The target was the catalytic domain of the R46 site-specific recombinase from Escherichia coli, a member of the resolvase/invertase family. Its binding site centred on a loop rich in basic residues, flanked by the end of a helix and by strands bearing hydrophobic side chains.

Target sequence: RLFGYARVSTSQQSLDIQIKGLKEAGVKASRIFTDKASGSSTDRKGLDLLRMKVEEGDVTLVKKLDRLGRDTADMIQLTKEFDAQGVAVRFIDDGISTDGEMGKMVVTILSAVAQAERRRILERTNEGRQEAKLKG

The starting binder was an antibody Fv: VH: QVQLVQSGAEVKKPGSSVKVSCKASGGTFGNRRHHWVRQAPGQGLEWMGEILSEYNDADYNQRFKGRVTITADESTSTAYMELSSLRSEDTAVYYCARPGSDDYYFAPGIWGQGTLVTVSS VL: DIVMTQTPLSLSVTPGQPASISCRSSQSLLNNIGENLLHWYLQKPGQSPQLLIYEGSNRASGVPDRFSGSGSGTDFTLKISRVEAEDVGVYYCMQDLHDTPTFGQGTKLEIK

Structure prediction before any mutation:
């Protein structure tokens, strides 16, 4: 079965554009799930409902990588969770899929990027501490 | 101006199979869901299943318990519905249907002319 | 399966008079993005069904504006403001909320 997911921070017009793109790709309106983060809310009711509905062998379409999760770590975690359910995620605009050989490569690349990002944060923190000591 | 043209009427014996074709013309094929709906004489409409051939995504009404197989051939823009183990209760007009033009992805709005399948001994 | 119940099952109307057909579903037809997945079809004598109203209240292309749909959730209504002779046939509501779409039993409209 084919499902769709769309997410925006504030713009209903951007959400409507994503929904239209998912419908154009053949996703039934009953199988499109959405989230609109407003204020400080991190609630993902649409994604949670989607995860309750999908079954092994299903495919979820998302317009772009950054529509699934907020950051790289979040996207990796969500990708792993869908993979554990046997659900492929395809990113229409990016031409990326999480199933098969491409899926293994996508997870590996995202994990490496997340690890590199974590190292840079630690390095900048250490550099700031060293700089403060020298001035101190 | 998308049109759906179905294969002709058929007379079948109980226990046999029938395969009805639905050829689409005047529009895109693989990115639209093609539905199959039947109507027994003097009765209402019953959804049988659908296919989105681009993703090989087929769904079926469980009432038919695996007797229905829906396929598509993108090279000929033709959808097929095969119903096996036919019974007299399967006598009906079988319709194919799909959503309208490229700017319109809602409920099936374009219907074939229907194919009468008569199951009798 | 979602059961769709239409009332009345038969309707006889004088030309030029209004008509109203009710459709009730056994469960809400409101999807997770706020759309009512309820559609109306007309099957004229000897013809294939034709789409009149989609998603509760939107007229399909080429459908006269005397046809209108309203309602939400479980209760929906199709209205014809002025019935014409060409409106004769059987009207069906249909839901497409989950994997097994279902139709109402039909409402036969006749002219007096």
């Amino acid at each position: 079965r084919l499902f769709g997911y769309a997410r925006v921070s504030t713009s209903q017009q951007s959400l409507d554009i994503q929904i239209k793109g998912l419908k154009e790709a053949g996703v039934k309106a009953s199988r499109i799930f959405t989230d609109k983060a407003s204020g400080s809310s991190t609630d993902r009711k649409g994604l949670d409902l989607l995860r309750m509905k999908v079954e092994e062998g299903d495919v979820t379409l998302v317009k772009k990588l950054d529509r699934l999760g907020r950051d790289t770590a979040d996207m990796i975690q969500l990708t792993k969770e869908f993979d554990a359910q046997g659900v492929a995620v395809r990113f229409i605009d990016d031409g990326i899929s999480t199933d098969g050989e491409m899926g293994k490569m996508v997870v590996t690349i995202l994990s490496a990027v997340a690890q590199a990002e974590r190292r840079r944060i630690l390095e900048r923190t250490n550099e700031g501490r060293q700089e403060a000591k020298l001035k101190g | 101006q998308v049109q759906l043209v179905q294969s002709g009427a058929e007379v079948k014996k109980p226990g046999s199979s029938v395969k009805v074709s639905c050829k689409a013309s005047g529009g895109t094929f693989g990115n639209r869901r093609h539905h199959w709906v039947r109507q027994a004489p003097g009765q209402g409409l019953e959804w049988m299943g659908e296919i989105l051939s681009e993703y090989n995504d087929a769904d079926y009404n469980q009432r038919f318990k695996g007797r229905v197989t829906i396929t598509a051939d993108e090279s000929t823009s033709t959808a097929y519905m095969e119903l096996s183990s036919l019974r007299s209760e399967d006598t009906a007009v079988y319709y194919c249907a799909r959503p309208g033009s490229d700017d319109y992805y809602f409920a099936p709005g374009i219907w074939g002319q229907g194919t009468l399948v008569t199951v009798s001994s | 399966d979602i059961v769709m119940t239409q009332t009345p099952l038969s309707l006889s109307v004088t030309p030029g008079q209004p008509a109203s057909i009710s459709c009730r579903s056994s469960q809400s037809l409101l999807n997770n993005i706020g759309e009512n997945l309820l559609h109306w079809y007309l099957q004229k004598p000897g013809q294939s069904p034709q789409l009149l109203i989609y998603e509760g209240s939107n007229r399909a292309s080429g459908v006269p504006d005397r046809f209108s749909g309203s309602g939400s959730g479980t209760d929906f209504t199709l209205k014809i403001s002025r019935v014409e002779a060409e409106d004769v046939g059987v009207y069906y509501c249909m839901q497409d909320l989950h994997d097994t779409p279902t139709f109402g039993q039909g409402t036969k409209l006749e002219i007096k």

Binder residues are marked HC (heavy chain) or LC (light chain) and numbered sequentially along each chain. The structures and binding effects, however plausible, were computed and not measured. Each mutant was made from, and compared with, the best design so far, called the parent.

The first mutant had tryptophan in place of HC Tyr55, which lay against target Leu2 and Leu61, and tyrosine in place of LC Glu35, which formed a salt bridge with target Lys23. Predicted affinity decreased relative to the parent. No reliable bound structure emerged; either the larger ring or the loss of a charge pair could have been responsible.

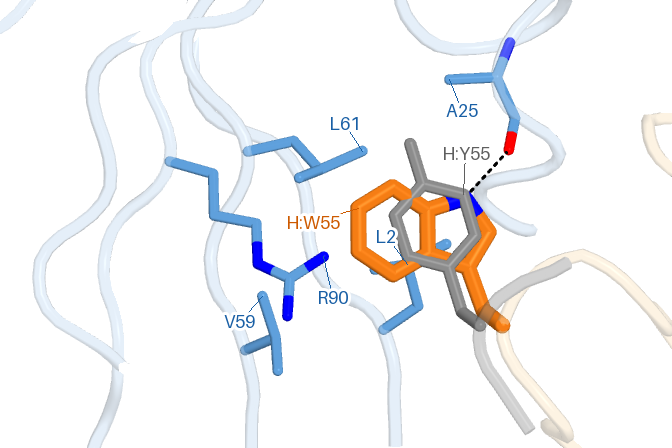
Tryptophan (orange) in place of HC Tyr55 (gray), with target residues including Leu2, Leu61 and Arg90 in blue. Each close-up shows one of several predicted models, with close polar atoms joined by dashes; a bond that most other predictions lack is treated as absent in the text.

Glutamate in place of HC Pro99 and isoleucine in place of HC Ala107 altered two CDR-H3 residues with no steady target contact. Compared with the parent, this mutant showed a loss of predicted affinity. Its binding mode was uncertain. Proline restricts the backbone and alanine takes little room, so either may have helped shape the loop.

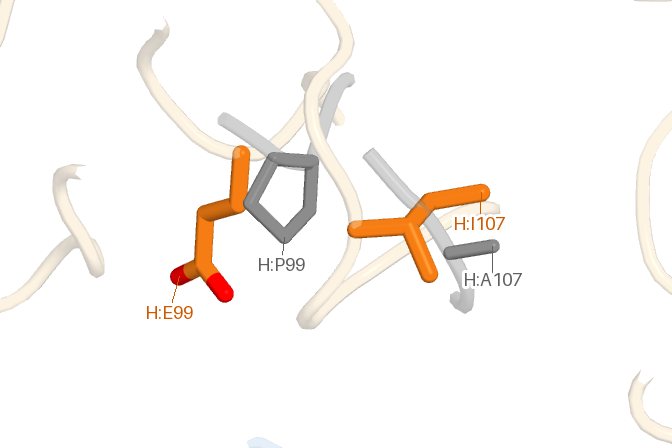
Glutamate in place of HC Pro99 and isoleucine in place of HC Ala107, with no target residue near enough to draw.

Asparagine in place of HC Leu52, which rested on target Gly26, was paired with arginine in place of HC Tyr105, which lay along target Lys23 and Glu24. Introducing the pair decreased computed affinity, and the complex could not be placed with confidence. Reduced nonpolar contact or a new positive charge near target Lys23 may have contributed.

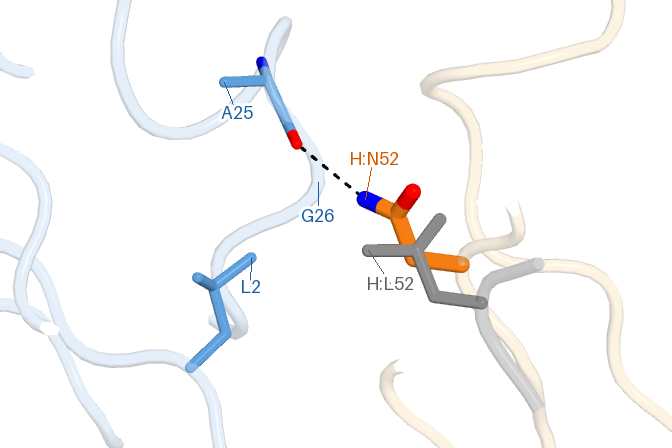
Asparagine in place of HC Leu52, with target Leu2, Ala25 and Gly26.

Another mutant carried tyrosine in place of both HC Asn31 and HC Arg33. The asparagine grazed target Glu24. The arginine hydrogen-bonded to the backbone of target Gly26 and leaned on Lys28, close to the like charges of that lysine and target Arg31. As a result of the substitutions, predicted affinity fell. No dependable contacts could be assigned, but any relief of repulsion was perhaps outweighed by added bulk or a lost hydrogen bond.

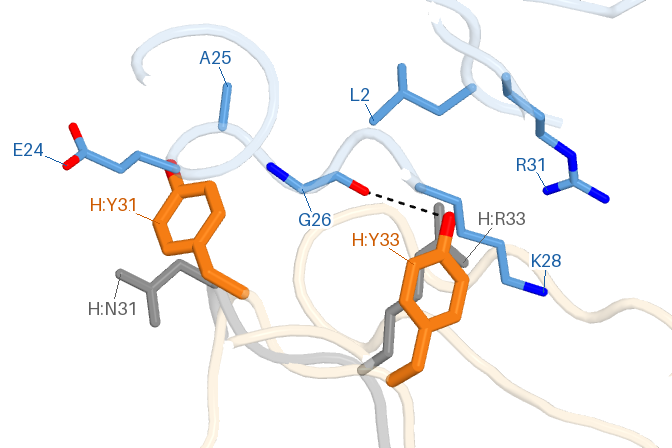
Tyrosines in place of HC Asn31 and Arg33, with target Glu24, Gly26, Lys28 and Arg31.

Tyrosine in place of HC Glu50, the salt-bridge partner of target Lys28, came with isoleucine in place of HC Tyr55, which touched target Leu2 and Leu61. Modelled affinity was lower than the parent's, with no well-defined complex. Tyrosine cannot balance a lysine's charge, and isoleucine may have been too short to reach both leucines.

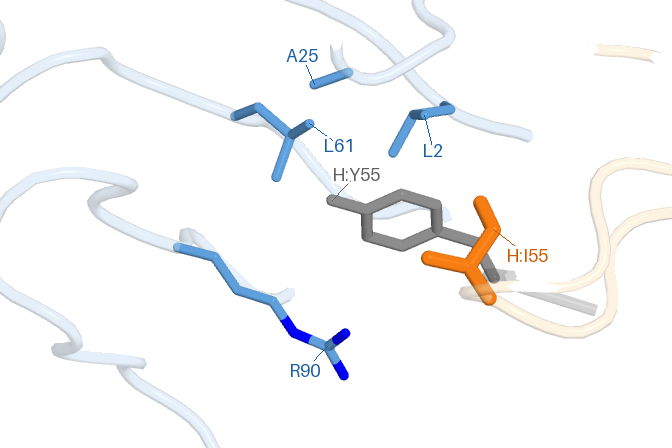
Isoleucine in place of HC Tyr55, with target Leu2, Leu61 and Arg90.

Histidine in place of HC Leu52, which covered target Gly26, accompanied tryptophan in place of LC Asp99, which paired with target Arg31. Compared with the parent, the mutant showed essentially no change in predicted affinity and was not kept. The histidine still met Gly26 and hydrogen-bonded to the backbone of target Ala25, while the tryptophan lay against Arg31. HC Arg32 and LC Asn32 gained hydrogen bonds to the target backbone at Glu24 and Ser30, respectively, and HC Phe106 reached target Lys28. These additions may have offset the missing salt bridge.

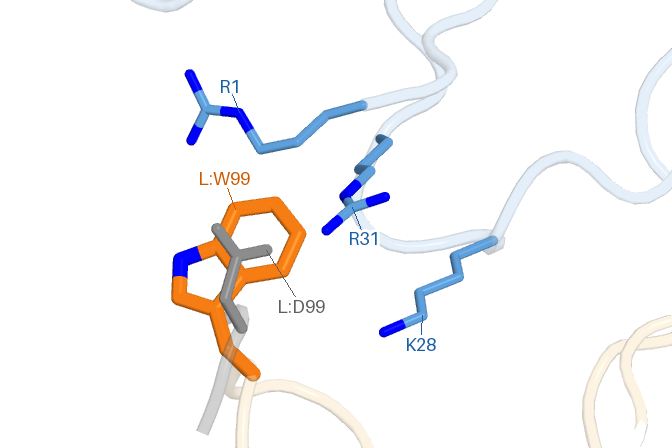
Tryptophan in place of LC Asp99, with target Arg1, Lys28 and Arg31.

Next came isoleucine in place of HC Tyr105, which contacted target Lys23 and Glu24, and alanine in place of LC Asn32, which hydrogen-bonded to the backbone of target Ile32 and touched Phe33. Introducing them lowered predicted affinity and left the bound arrangement unresolved. The loss of the aromatic ring could not be separated from that of the amide.

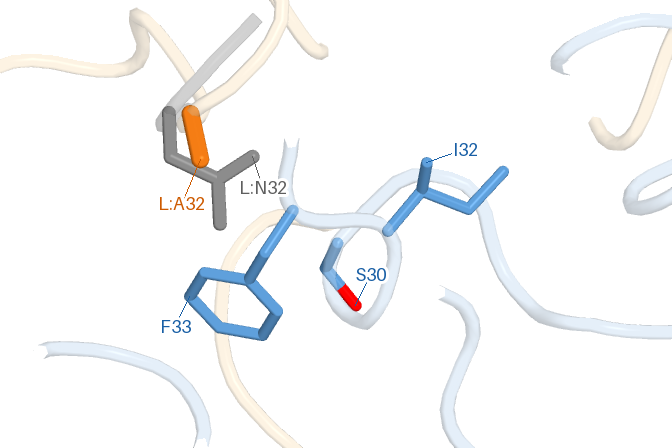
Alanine in place of LC Asn32, with target Ser30, Ile32 and Phe33.

Leucine in place of HC Tyr55, which met target Leu2 and Leu61, was combined with tryptophan in place of HC Asp57. The aspartate touched target Arg1, hydrogen-bonded to the Leu2 backbone and formed a salt bridge with Arg31. As a result, computed affinity decreased. No convincing complex was obtained; a bulky indole plausibly suited this polar spot poorly, although the leucine may also have mattered.

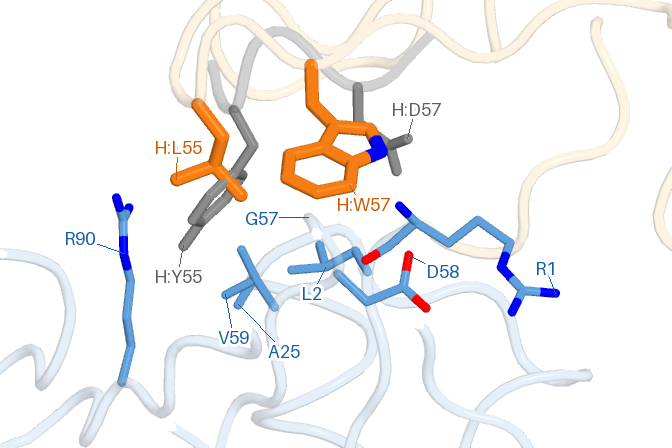
Tryptophan in place of HC Asp57 and leucine in place of HC Tyr55, with target Arg1, Leu2 and Arg90.

A single substitution put leucine in place of LC Asp99, a salt-bridge partner of target Arg31. Predicted affinity decreased relative to the parent, and the new contacts were uncertain. Leucine offers arginine neither an opposite charge nor an aromatic face, which might explain why it fared worse than tryptophan, though that mutant had also carried HC His52.

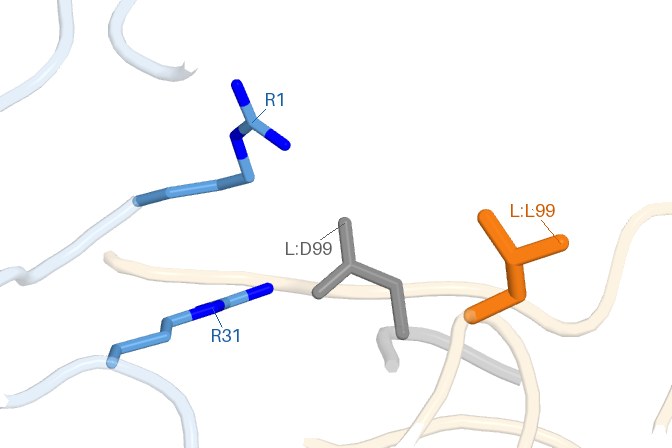
Leucine in place of LC Asp99, with target Arg1 and Arg31.

Alanine in place of LC Asn32, which engaged target Ile32 and Phe33, then returned alongside asparagine in place of LC Leu97, whose backbone hydrogen-bonded to target Ser30. Compared with the parent, this mutant showed a gain in predicted affinity and became the new parent. The alanine kept the Phe33 contact without the hydrogen bond to Ile32, LC Asn97 only brushed Ser30, and HC Asp57 lost its salt bridge to target Arg31. These contacts did not explain the gain. The alanine was evidently acceptable here, which cast suspicion on its earlier partner, HC Ile105.

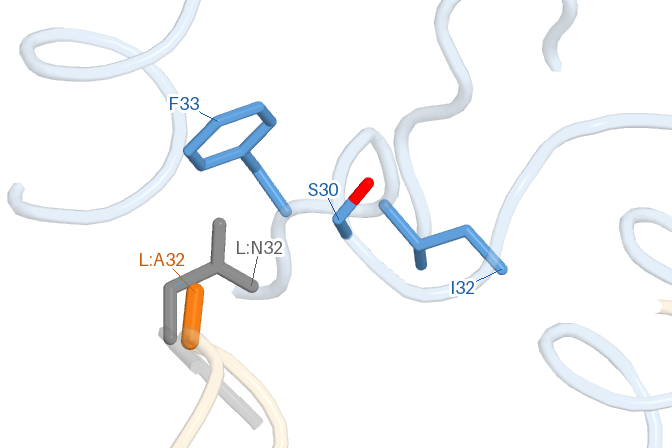
Alanine in place of LC Asn32, beside target Ser30, Ile32 and Phe33.

Phenylalanine in place of HC Tyr55, which rested on target Leu2 and Leu61, was joined by leucine in place of HC Phe106, which now spanned target Lys23, Gly26, Val27 and Lys28. Introducing both slightly increased predicted affinity, and they were carried forward. HC Phe55 kept both leucines and added target Arg90, HC Leu106 touched Lys23 and Lys28, and HC Tyr105 left Lys23. A ring without a hydroxyl may have suited the hydrophobic patch, but neither substitution was tested alone.

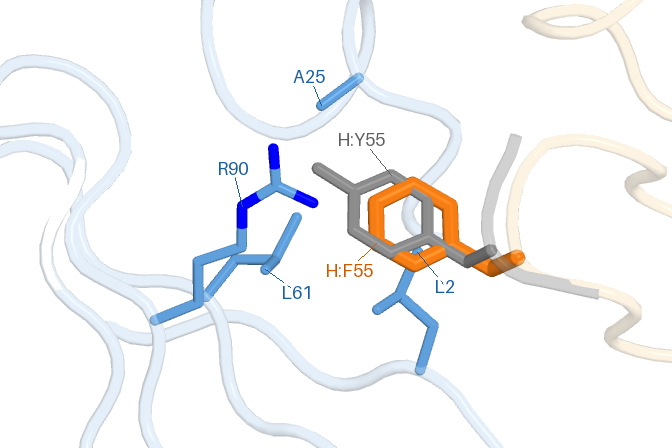
Phenylalanine in place of HC Tyr55, with target Leu2, Leu61 and Arg90.

A double reversion put phenylalanine in place of HC Leu106, which touched target Lys23 and Lys28, and leucine in place of LC Asn97, which skimmed target Ser30. As a result, modelled affinity decreased. Yet the phenylalanine covered target Lys23 and Gly26 through Ala29, and the backbone hydrogen bond to Ser30 returned. HC Tyr104 also reached target Lys23 and LC Asp99 paired with target Lys28, while LC Leu37 lost target Ala29. The richer contacts did not account for the outcome, which suggested that HC Leu106, LC Asn97 or both were useful.

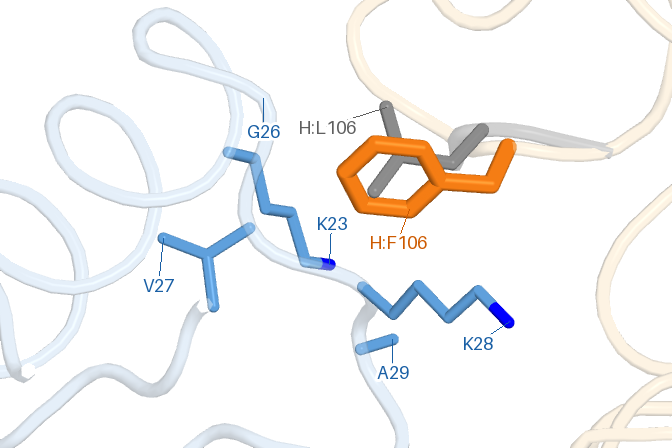
Phenylalanine in place of HC Leu106, with target Lys23 and Gly26 through Ala29.

Valine was tried alone in place of HC Tyr104, which lay against target Glu24. Predicted affinity increased slightly relative to the parent, which this mutant replaced. The valine made no lasting target contact, so the benefit may have been indirect, perhaps through the effect of a β-branched residue on CDR-H3 conformation.

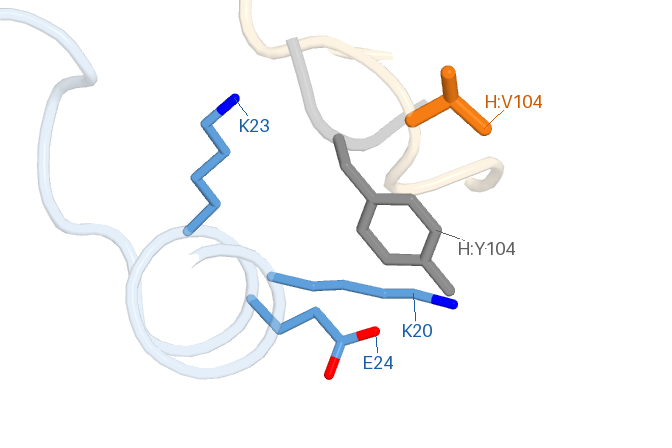
Valine in place of HC Tyr104, with target Lys20, Lys23 and Glu24.

Threonine in place of HC Asn31, which grazed target Glu24 and Gly26, came with tyrosine in place of HC Arg33, which bonded to the target Gly26 backbone and touched Lys28 near Arg31. Compared with the parent, the mutant showed little change in computed affinity and was set aside. The threonine met target Ala25 and the tyrosine stayed on Lys28. Reduced repulsion may have balanced the lost hydrogen bond. The earlier double-tyrosine loss thus pointed toward HC Tyr31, although the parents differed.

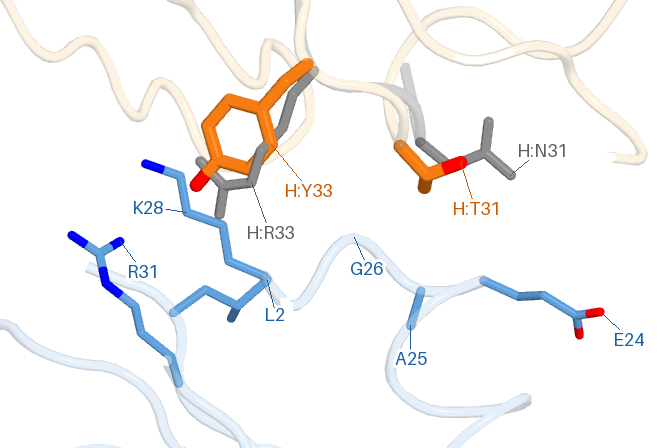
Threonine in place of HC Asn31 and tyrosine in place of HC Arg33, with target Ala25, Gly26, Lys28 and Arg31.

Glutamate in place of HC Asp102 and alanine in place of HC Gly109 changed two residues lacking persistent target contact. Introducing them left predicted affinity about the same, and the parent stood. Neither new side chain engaged the target, and the loop apparently accommodated these conservative substitutions.

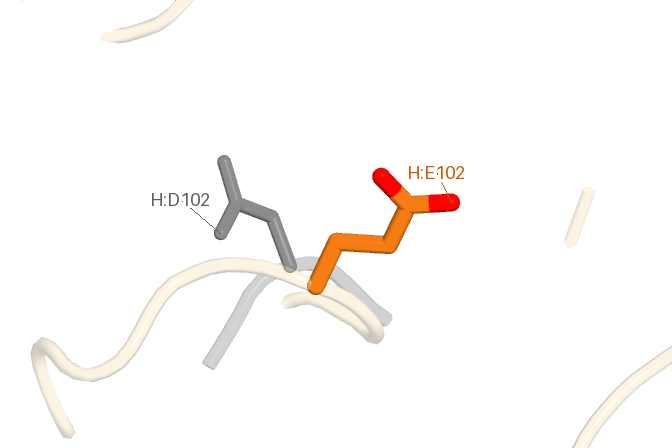
Glutamate in place of HC Asp102, with no target residue near enough to draw.

Threonine in place of HC Arg33, which engaged target Gly26 and Lys28, was paired with arginine in place of HC Asp103, which had no steady target partner. As a result, predicted affinity fell sharply, and no trustworthy complex was found. Threonine may have lacked the reach of arginine or tyrosine toward Lys28, and the charge reversal may have been unfavorable opposite a basic site.

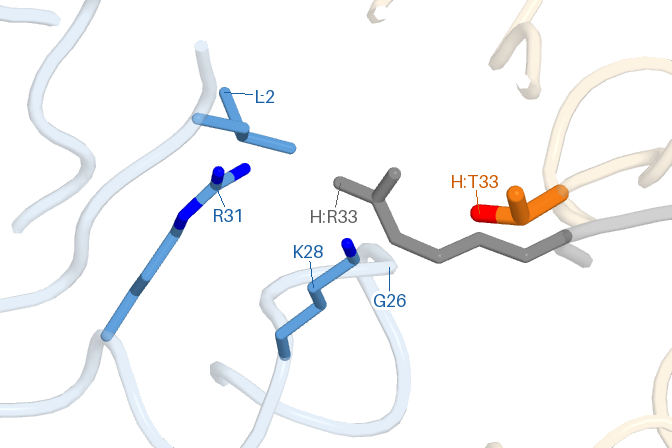
Threonine in place of HC Arg33, with target Gly26, Lys28 and Arg31.

Tyrosine in place of HC Leu52, which sat on target Gly26, accompanied threonine in place of LC Leu37, which lay against target Ala29 and Ser30. Computed affinity dropped far below the parent's, and the binding geometry was indeterminate. Tyrosine may have been too large where leucine and histidine had fitted, or threonine too small and polar to support the target loop.

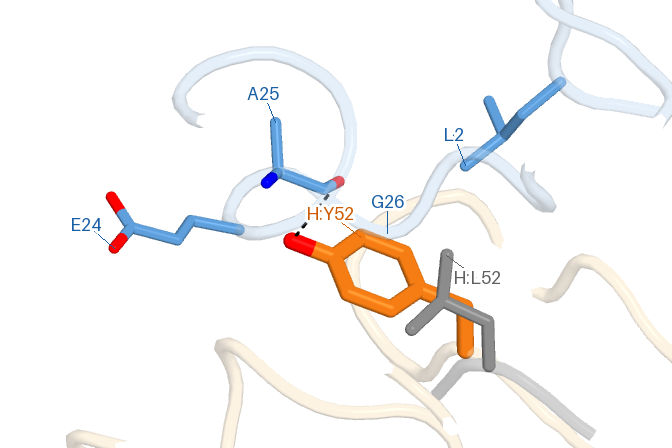
Tyrosine in place of HC Leu52, with target Glu24, Ala25 and Gly26.

Asparagine was put in place of HC Leu106, which in this parent contacted target Lys23, Lys28 and Ala29. The mutant showed no appreciable change in predicted affinity and was not adopted. The asparagine kept Lys28 and Ala29 and hydrogen-bonded to the Ala29 backbone. HC Tyr105 gained contact with target Lys23 and Glu24, including a hydrogen bond to the latter, while HC Phe55 lost target Leu61. Polar gains seemed to balance nonpolar losses.

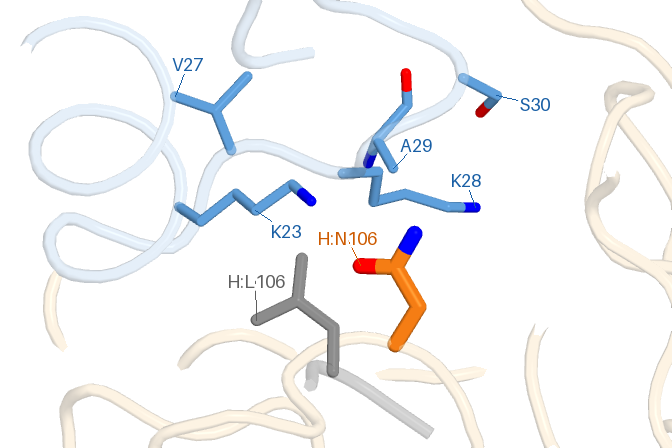
Asparagine in place of HC Leu106, with target Lys23, Lys28 and Ala29.

Glutamate in place of HC Asn31, which lightly touched target Glu24 and Gly26, was combined with tyrosine in place of LC Asn97, which brushed target Ser30. Introducing them greatly decreased predicted affinity, leaving no credible bound structure. Repulsion from target Glu24 and crowding near Ser30 were both possible causes.

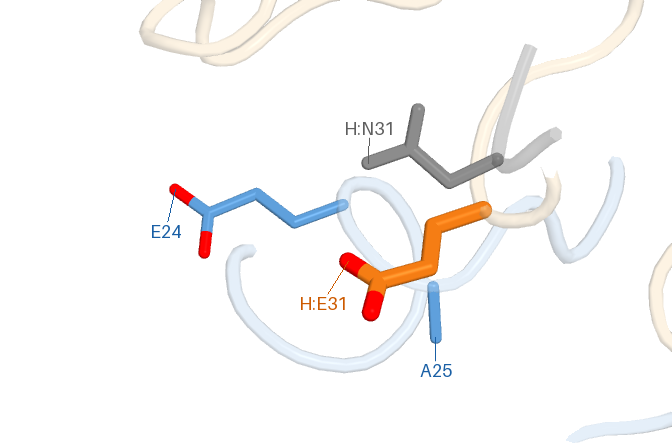
Glutamate in place of HC Asn31, with target Glu24 and Ala25.

The best design overall carried HC Phe55, Val104 and Leu106 with LC Ala32 and Asn97. Its predicted binding was far better than that of the starting Fv, and its interface was modelled with moderate confidence.

Final sequence: VH: QVQLVQSGAEVKKPGSSVKVSCKASGGTFGNRRHHWVRQAPGQGLEWMGEILSEFNDADYNQRFKGRVTITADESTSTAYMELSSLRSEDTAVYYCARPGSDDVYLAPGIWGQGTLVTVSS VL: DIVMTQTPLSLSVTPGQPASISCRSSQSLLNAIGENLLHWYLQKPGQSPQLLIYEGSNRASGVPDRFSGSGSGTDFTLKISRVEAEDVGVYYCMQDNHDTPTFGQGTKLEIK

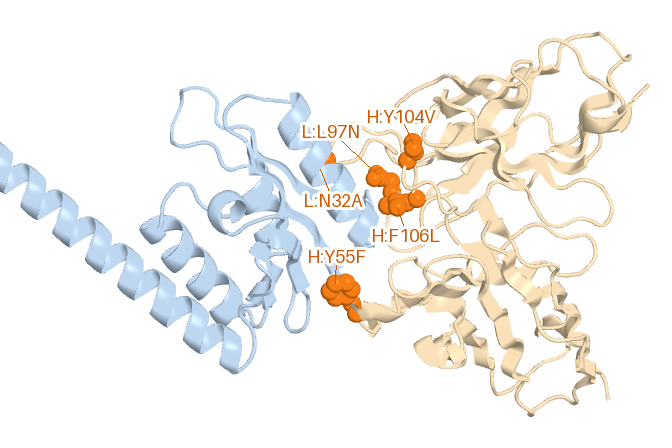
The final complex, with the target pale blue, the binder pale orange and side chains that differ from the start as orange spheres.

The predictions favored a binder that met this basic site with acidic side chains: HC Glu50 at target Lys28, LC Glu35 at target Lys23, and HC Asp59 and LC Asp99 at target Arg31. Of these, only LC Asp99 was tested alone. HC Arg33 and LC Asn31 supplied hydrogen bonds to the target loop's backbone. Nonpolar contacts completed the interface, with HC Phe55 on target Leu2 and Leu61, a medium-sized HC Leu52 on target Gly26, LC Ile33 on target Ile19, Ile32 and Thr34, and LC Leu37 on target Ala29 and Ser30. Modest side chains sufficed at HC 104 and 106 and at LC 32 and 97, where more contact did not mean better predicted binding.

The predictions disfavored an aliphatic replacement for LC Asp99. On the weaker evidence of paired substitutions, they also argued against removing the other interfacial acids that were varied, adding positive charge to CDR-H3, shortening HC Arg33, putting tryptophan or an aliphatic residue at HC 55, and placing a bulky or acidic residue at HC 31.